# A helical minibinder against MoaE from Francisella, contact by contact

The surface that this binder covers is a mixed patch of helix, strand and loop. Oily side chains and an exposed tryptophan make up much of it, with a few charged and polar residues set among them. The target is the molybdenum cofactor biosynthesis protein MoaE from Francisella, part of the machinery that makes the molybdenum cofactor. The binder is a 77-residue minibinder built from helices. Structures and binding changes alike are a model's predictions; none of them was measured.

Target sequence: MENKNSFAHITNKTITITDAEQILKNDEHGATIHFIGVVRNHNEGKKVTGIDYDVCRPLAKNVLNKIIRETQQKYPKVCIYIAHYEGYLNVGGISLLVSTSTPHRDDCYKANRYIVEAIKHSCPVWKREHYVDGKIEWVKGCVVKHEYIS

Starting design: NLDKERLRKLFSALKEHATAEERAIARWLERQALETGDFEKVRFYLRVWLRFYPGEKVQELVREIAEIVEEEIRRQR

Co-folded model of the target and the binder:
Amino acid sequence: MENKNSFAHITNKTITITDAEQILKNDEHGATIHFIGVVRNHNEGKKVTGIDYDVCRPLAKNVLNKIIRETQQKYPKVCIYIAHYEGYLNVGGISLLVSTSTPHRDDCYKANRYIVEAIKHSCPVWKREHYVDGKIEWVKGCVVKHEYIS
Amino acid sequence: NLDKERLRKLFSALKEHATAEERAIARWLERQALETGDFEKVRFYLRVWLRFYPGEKVQELVREIAEIVEEEIRRQR
């Protein structure tokens, strides 16, 4: 059963903080934190023009929901909004929004950091970087140790 | 000619042994393989499946599908 005060999705629409605020509205909560991941104009010495995010929605959604449940076990009052982009995204575009809401700020920071790190290490995403020289290279969307993939 | 009937049979068997979560992934992968032909992407997600979903029968079926996908990647070069 999904948590009614938390939500995760994969979207091909522009990600906005306003969407998170609508989901996270809670008059008992005095702290909200938004982590925004954006496409940078470089990676490992190469100049990037954009990233193509090709996401298996059912897999990604299941992983994100597991992360939400884990976080809520640690921080029972946290409300969570997660959006990950799918499709082609130019430099400066928002690829990931992680928003947390809690009664007081300490848990809000801790929960947000936990989710961002968990997504970085657990959410497999197929992505291709596009470079200024026209080359396109596959890059893993999360850090997965070789014993899990190779 | 891609062996679509063999793939459909294997994906059907996979869905039959799969949990609800696994079945949604299998349907997505089947569409990618049969409709788009982006077999490098399909291979990536089959490898992810093998990592996250350890059921023995499911693993066996995913590996059989991966073999067909690998052959198709080689043929398309």

## The starting contacts

Two binder helices did most of the work in the starting model. On helix 2, E21 packed against target N62, A24 against P58, I25 against P58 and L59, and W28 against C56. On helix 3, K41 formed a salt bridge with target D54 and lay against W126, while F44 covered V125 and W126. Y45 packed on C56, L59 and W126, and its side chain hydrogen-bonded to the backbone of D54, C56 and W126. Further along, V48 met L59 and P124, R51 met V144, and Y53, in the loop after helix 3, met L59.

This design was the first current lead. Each trial changed the current lead, and its mutations were kept only if predicted binding improved.

## Helices 2 and 3 around target P58, D54 and W126

Trial 1 combined I25L, D38Q and K41A. The sequence containing them was predicted to bind the target much more loosely, so the starting design stayed the current lead. The model gave no reliable placement for the variant, so its new contacts are unknown. Alanine cannot carry the charge that K41 had paired with target D54, which may have contributed, but the three mutations cannot be separated.

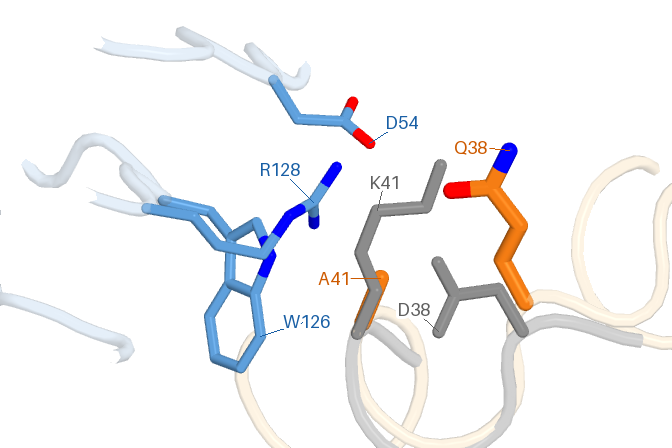
Binder mutations D38Q and K41A near target D54, W126 and R128, with the variant laid onto the earlier pose; old side chains are gray, new ones orange and target residues blue. Only one of the repeated predictions is pictured each time, with dashes for its possible hydrogen bonds; the text goes by what most predictions agree on, which may be fewer bonds.

Note on E21L, K41H and Y45I, trial 2: predicted binding went down, and the lead was unchanged. Again the variant's pose could not be trusted. Y45 had made three hydrogen bonds to the target's backbone, and an isoleucine side chain can make none, a likely part of the loss.

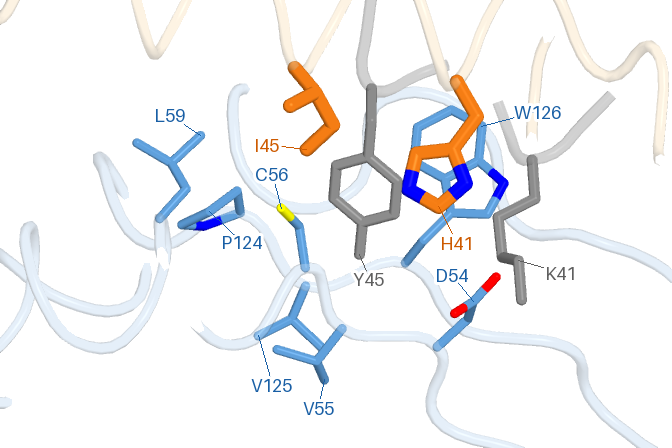
Binder mutations Y45I and K41H near target D54, V55, C56, L59, P124, V125 and W126.

In trial 3 it was the E21I, E40A and F44L variant whose binding was assessed, and it was predicted to be weaker than that of the current lead, which stayed in place. The new contacts could not be resolved. F44 had lain against target V125 and W126, while E40 only grazed W126. Leucine is oily but has no aromatic ring to set against W126, which may have mattered.

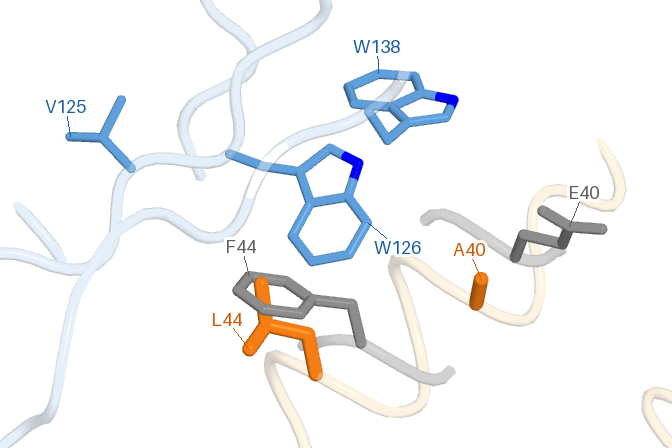
Binder mutations F44L and E40A near target V125, W126 and W138.

Trial 4 put F44L together with E40Q and R47S. This sequence was predicted to bind more loosely, and the lead did not change. No dependable pose came out. R47 had made no steady contact and E40 very little, so F44L, also present in trial 3, is the likelier source of trouble, though neither trial isolated it.

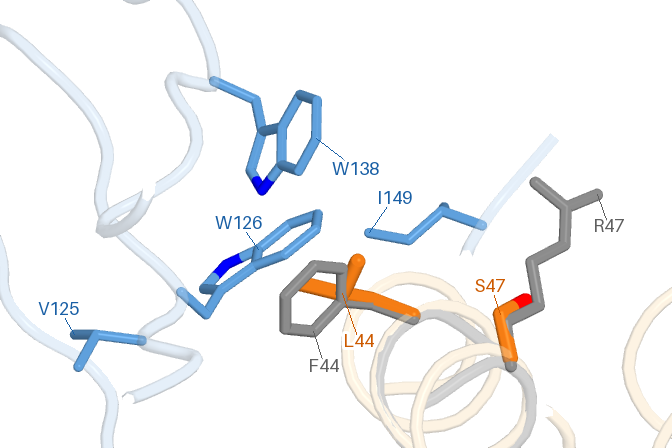
Binder mutations F44L and R47S near target V125, W126, W138 and I149, with the variant laid onto the earlier pose.

Note on K41R and Y45K, trial 5: predicted binding went down, so neither was kept. The model left the new arrangement uncertain. Arginine keeps the positive charge facing target D54, whereas lysine at 45 gives up the ring that had packed on C56, L59 and W126. That points towards Y45K, as an inference.

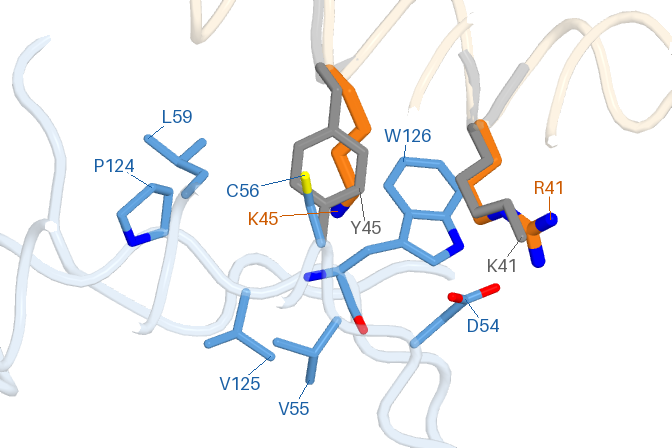
Binder mutations Y45K and K41R near target D54, V55, C56, L59, P124, V125 and W126, with the variant laid onto the earlier pose.

In trial 6 the variant carried I25F, F44Q and Y53E, and its binding was predicted to be far weaker than that of the current lead, which was retained. Its contacts could not be read. Two aromatic rings that had faced oily target residues, F44 on V125 and W126 and Y53 on L59, became polar or charged, a plausible cause alongside the bulkier side chain at 25.

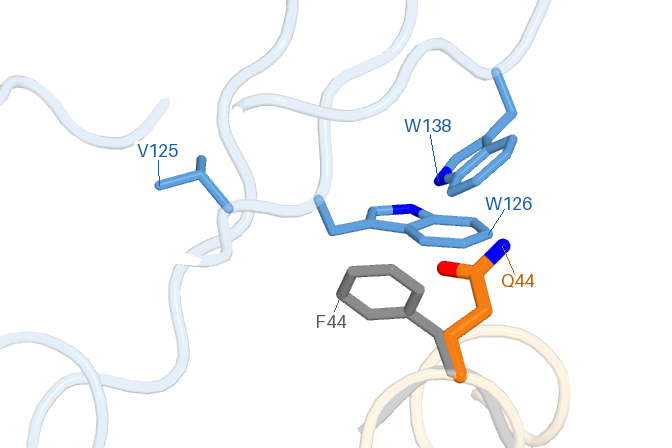
Binder mutation F44Q near target V125, W126 and W138, with the variant laid onto the earlier pose.

Trial 7 paired E21F with I25M. The sequence was predicted to bind the target more loosely, and the lead stood. The variant had no trustworthy pose. E21 had packed on N62, a polar residue to which a phenylalanine ring offers little, and methionine is a more flexible fit than isoleucine against P58 and L59. Either could have contributed.

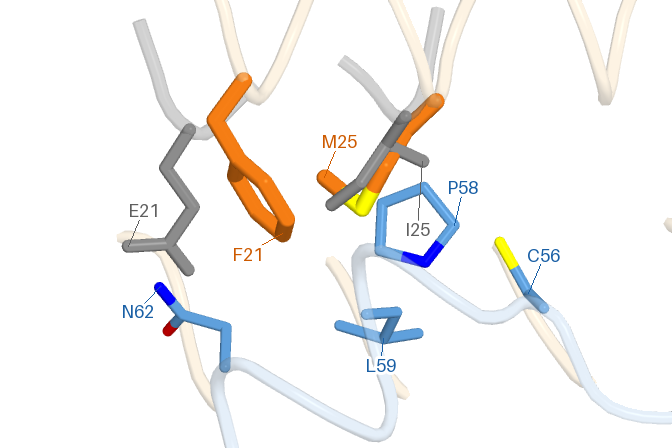
Binder mutations I25M and E21F near target C56, P58, L59 and N62.

Note on E21F, W28Y and F44D, trial 8: predicted binding went down, and the lead was kept. Where the new side chains settled is unclear. Aspartate would have set a negative charge against the oily V125 and the ring of W126, a likely penalty, but the other two mutations may share the blame.

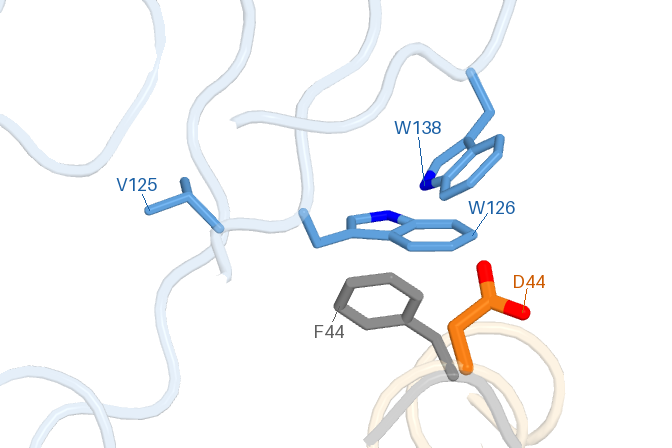
Binder mutation F44D near target V125, W126 and W138, with the variant laid onto the earlier pose.

## Along helix 3, from target W126 to V144

In trial 9, E40G, R51L and F52R were assessed together, and the variant's binding was predicted to be on par with that of the current lead, so the lead stayed. This time the pose was readable. G40 still only skimmed W126, L51 packed on target Y148 instead of V144, and R52 lay along V63 where F52 had merely brushed S122. The gains and losses appear to have cancelled.

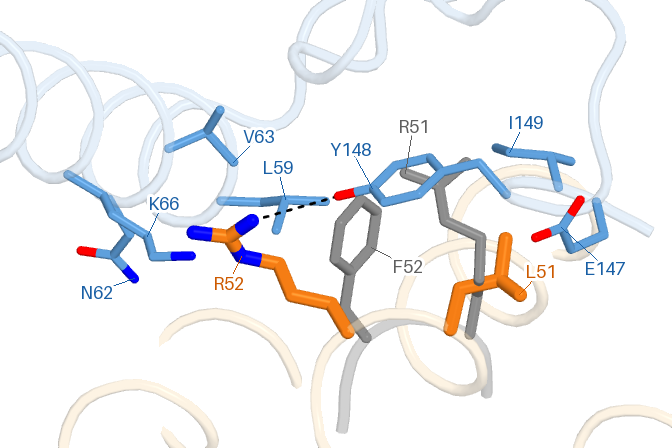
Binder mutations F52R and R51L near target L59, N62, V63, K66, E147, Y148 and I149.

Trial 10 brought K41L, R47Q and R51K. The sequence was predicted to bind with about the same tightness, and it did not replace the lead. L41 kept its packing on W126 but lost the salt bridge with D54. In exchange, Q47 reached I149 and K51 hydrogen-bonded to S122. F44 added C142, while Y45 left W126 but gained V55 and a hydrogen bond to the backbone of P124. These new contacts probably offset the lost charge pair.

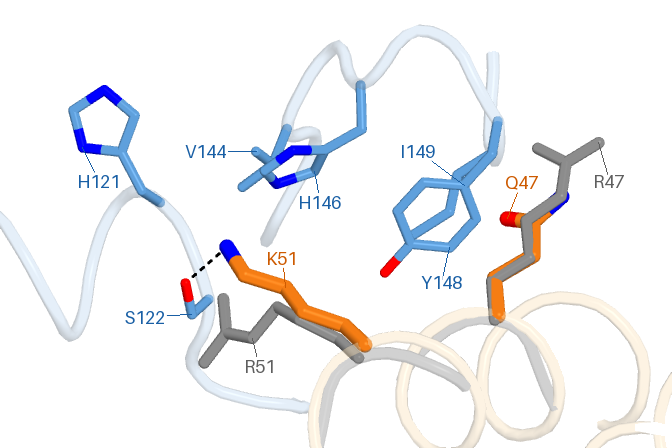
Binder mutations R51K and R47Q near target H121, S122, V144, H146, Y148 and I149, with the old binder laid onto the new pose.

Note on K41H and Y45K, trial 11: predicted binding went down, and both were dropped. The interface could not be modelled with any certainty. As in trial 5, Y45K removed the ring that had packed on C56, L59 and W126, a likely reason, although K41H also disturbed the partner of D54.

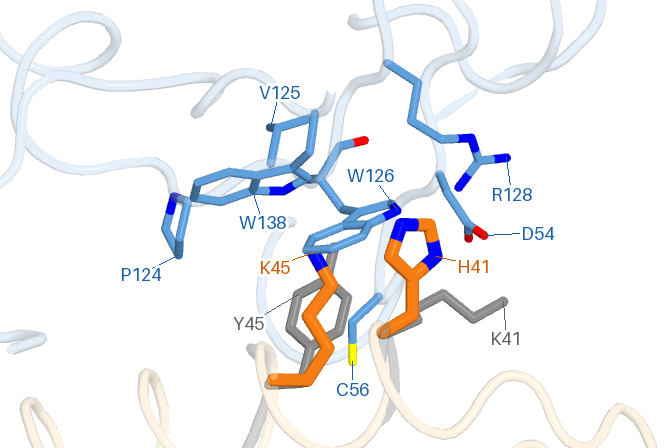
Binder mutations Y45K and K41H near target D54, C56, P124, V125, W126, R128 and W138, with the variant laid onto the earlier pose.

In trial 12 the variant held A24S, F44R and R51I, and its predicted binding matched that of the current lead, which remained. The binder shifted on the surface. R44 formed a salt bridge with D54 and still packed on W126, but K41 lost its packing on both residues. I51 moved to H146 and Y148, and S24 had little left of the P58 contact. Y45 gained a hydrogen bond to D54 and packing on V55, but lost its hydrogen bond to the backbone of W126. Arginine's positive charge suits D54, which may explain why losing the phenylalanine ring carried no net cost here.

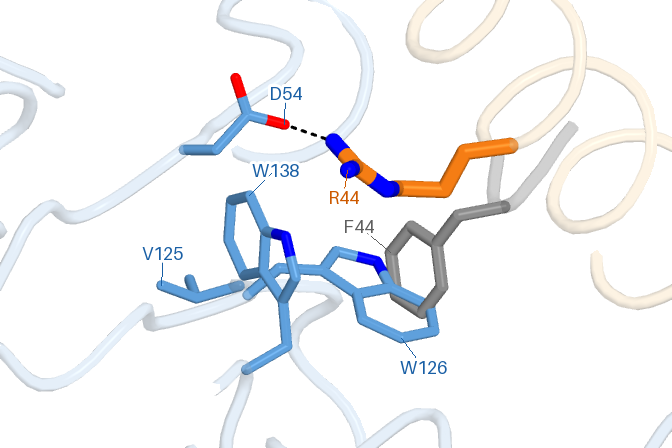
Binder mutation F44R near target D54, V125, W126 and W138.

Trial 13 joined E40Y, K41N and F44M. The sequence was predicted to bind the target much more loosely, and the lead held. No clear pose emerged. Asparagine has no charge to offer D54 and methionine no ring to offer W126, so two neighbouring contacts were probably weakened at once.

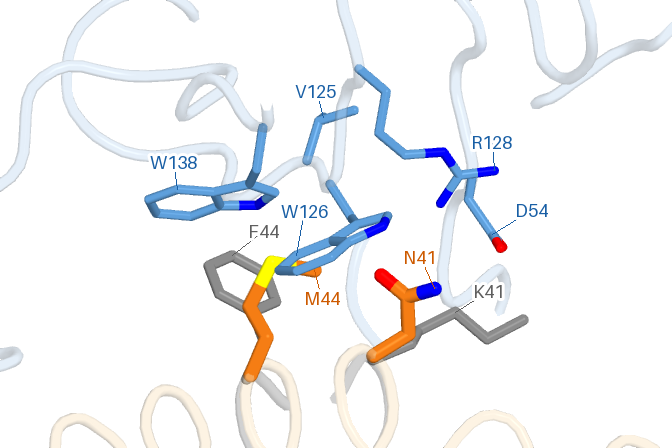
Binder mutations F44M and K41N near target D54, V125, W126, R128 and W138, with the variant laid onto the earlier pose.

## From the loop before helix 3 to the end of that helix

Note on G37P, R47L and F52H, trial 14: predicted binding went up, and all three were carried forward in a new current lead. L47 packed on target V144, H146 and I149, where R47 had held nothing steadily, and H52 packed on V63. Y45 also gained V55, while L50 and R63 reached Y148. An oily side chain at 47 suits V144 and I149, a probable part of the gain. P37 touched nothing, and its share is unknown.

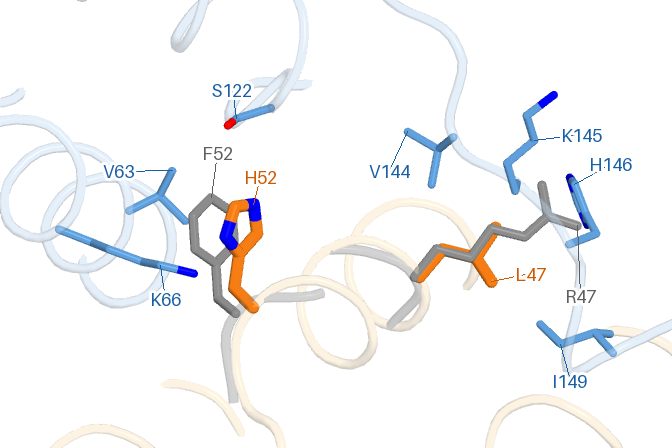
Binder mutations F52H and R47L near target V63, K66, S122, V144, K145, H146 and I149, with the old binder laid onto the new pose.

In trial 15 the new lead received W28F, D38E and V48H, and the variant's binding was predicted to be weaker than that of the lead, which stayed. The binder sat differently. F28 kept V55 and C56 and added D54 and W126. E38 gave up D38's salt bridge with R128 for hydrogen bonds to W126 and the backbone of G141, plus packing on K140. H48 only skimmed L59 and I149. Losing the R128 charge pair may have hurt, but the contacts do not settle the matter.

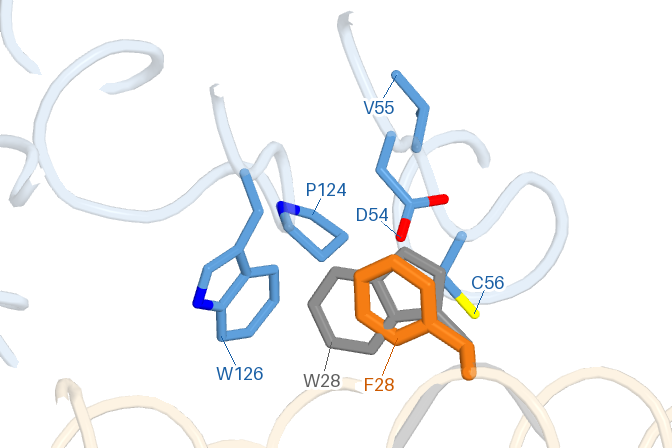
Binder mutation W28F near target D54, V55, C56, P124 and W126, with the old binder laid onto the new pose.

Trial 16 tested I25L with R74Q. The sequence was predicted to bind much more loosely, and the lead was unchanged. The model offered no firm pose. R74 had no steady contact with the target, whereas I25 packed on P58 and L59, so I25L is the likelier cause. Leucine is equally oily and the same size but differently branched, so shape may be what counted.

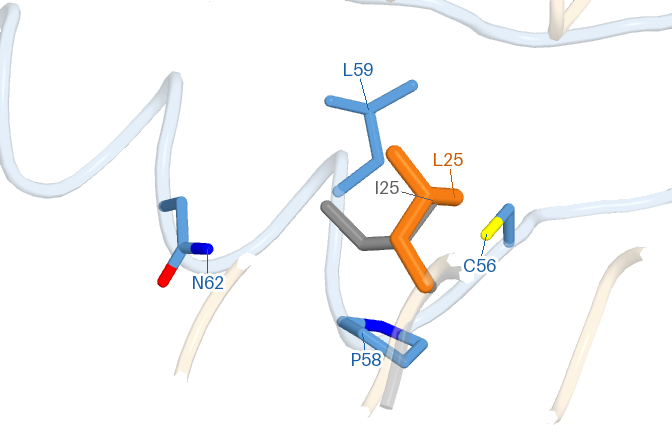
Binder mutation I25L near target C56, P58, L59 and N62.

## Position 48 and the outlying residues

Note on R31E and V48H, trial 17: predicted binding went up, and both joined the current lead. H48 packed on P124, C142 and V144, where V48 had met L59, and the side chain of H52 gained a hydrogen bond to the backbone of S122. R63 lost Y148 and E70 lost I149. Position 31 touched nothing before or after, so the wider reach of H48 is the likelier benefit. The same V48H had made only glancing contacts in trial 15, in a different pose.

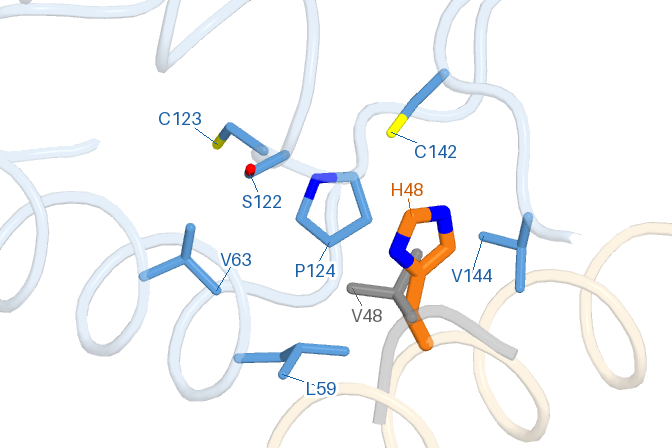
Binder mutation V48H near target L59, V63, S122, C123, P124, C142 and V144.

In trial 18, W28F, Q32N and P54D were assessed together, and the variant's binding was predicted to be weaker than that of the current lead, which was kept. F28 still packed on V55 and C56, I25 gained C56 and Y53 gained L59. Positions 32 and 54 stayed clear of the target. The contact list does not explain the drop; phenylalanine's smaller ring is one possible reason.

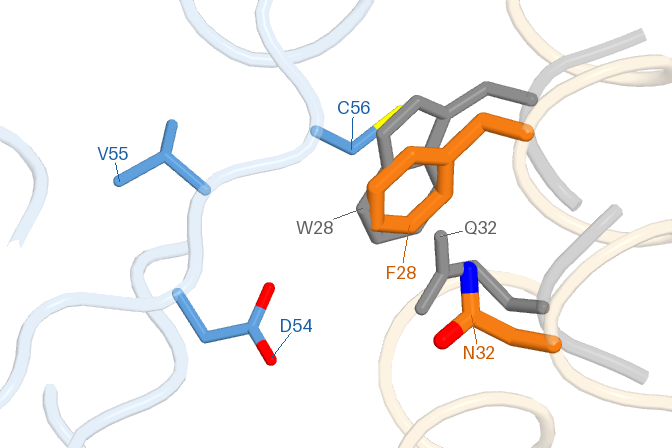
Binder mutations W28F and Q32N near target D54, V55 and C56.

Trial 19 returned to P54D, now with E64Q and A66L. The sequence was predicted to bind the target more tightly, and it became the current lead. The contacts explain little of this. D54 and Q64 of the binder touched nothing steadily, and L66 just reached I149. Leucine is larger and oilier than alanine, which may help beside I149, but no single mutation can be credited.

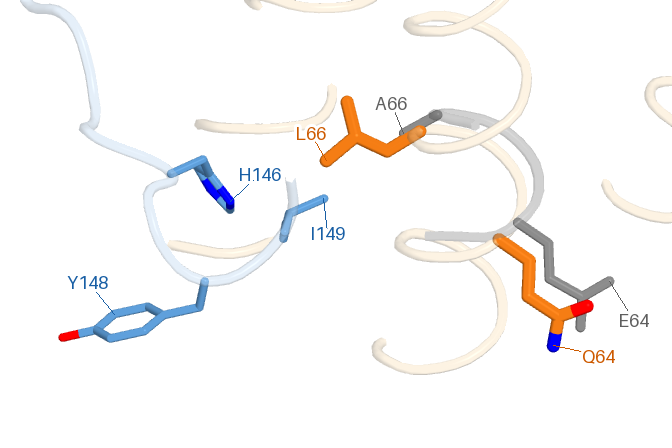
Binder mutations A66L and E64Q near target H146, Y148 and I149.

The trial 19 sequence was the best overall, with predicted binding much tighter than that of the starting design. It carried G37P, R47L, F52H, R31E, V48H, P54D, E64Q and A66L.

Final design: NLDKERLRKLFSALKEHATAEERAIARWLEEQALETPDFEKVRFYLLHWLRHYDGEKVQELVRQILEIVEEEIRRQR

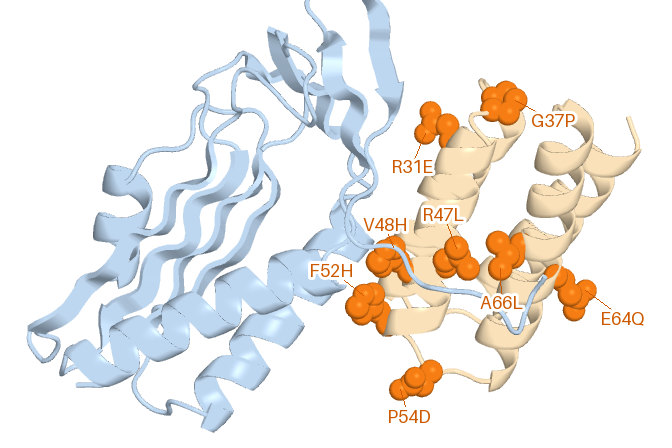
The whole final complex, with the target in pale blue, the binder in pale orange and the side chains that differ from the start as orange spheres.

## What this target wants from a binder

The predictions favored an oily, well-shaped helix 2. I25 covered C56, P58 and L59 in the final model, and leucine, phenylalanine and methionine there all came with losses. W28 lay on V55 and C56, and every variant with tyrosine or phenylalanine in its place did worse. E21 was best left alone beside N62, since leucine, isoleucine and phenylalanine all appeared in weaker variants. These positions were never changed alone, so the lessons are strong hints rather than proof.

On helix 3, Y45 was the side chain to keep: a ring for C56 and W126, with a polar group for the backbone of D54, C56 and W126. Isoleucine and lysine both came with losses. At 44 the predictions favored an aromatic ring over V125 and W126. Leucine, methionine, glutamine and aspartate all accompanied weaker binding, while arginine broke even when it paired with D54. At 41 a positive charge suited D54, although K41 also sat near the like-charged R128. Leucine broke even there when other contacts made up the difference.

Further along, position 48 favored a histidine that could reach P124, C142 and V144, provided the pose allowed it. H52 suited V63 and S122. R51 bonded to H121 in the final model, yet leucine, lysine and isoleucine there had each come in variants that broke even, so that position looked tolerant. Leucine at 47 came in with a gain, but its contacts were no longer among the main ones at the end, so its value is less certain.

What to avoid, on these predictions, is trimming or reshaping the side chains at 25, 28 and 45, or placing a negative charge at 44. Mutations away from the interface came along with some gains, but these trials cannot say how much they contributed.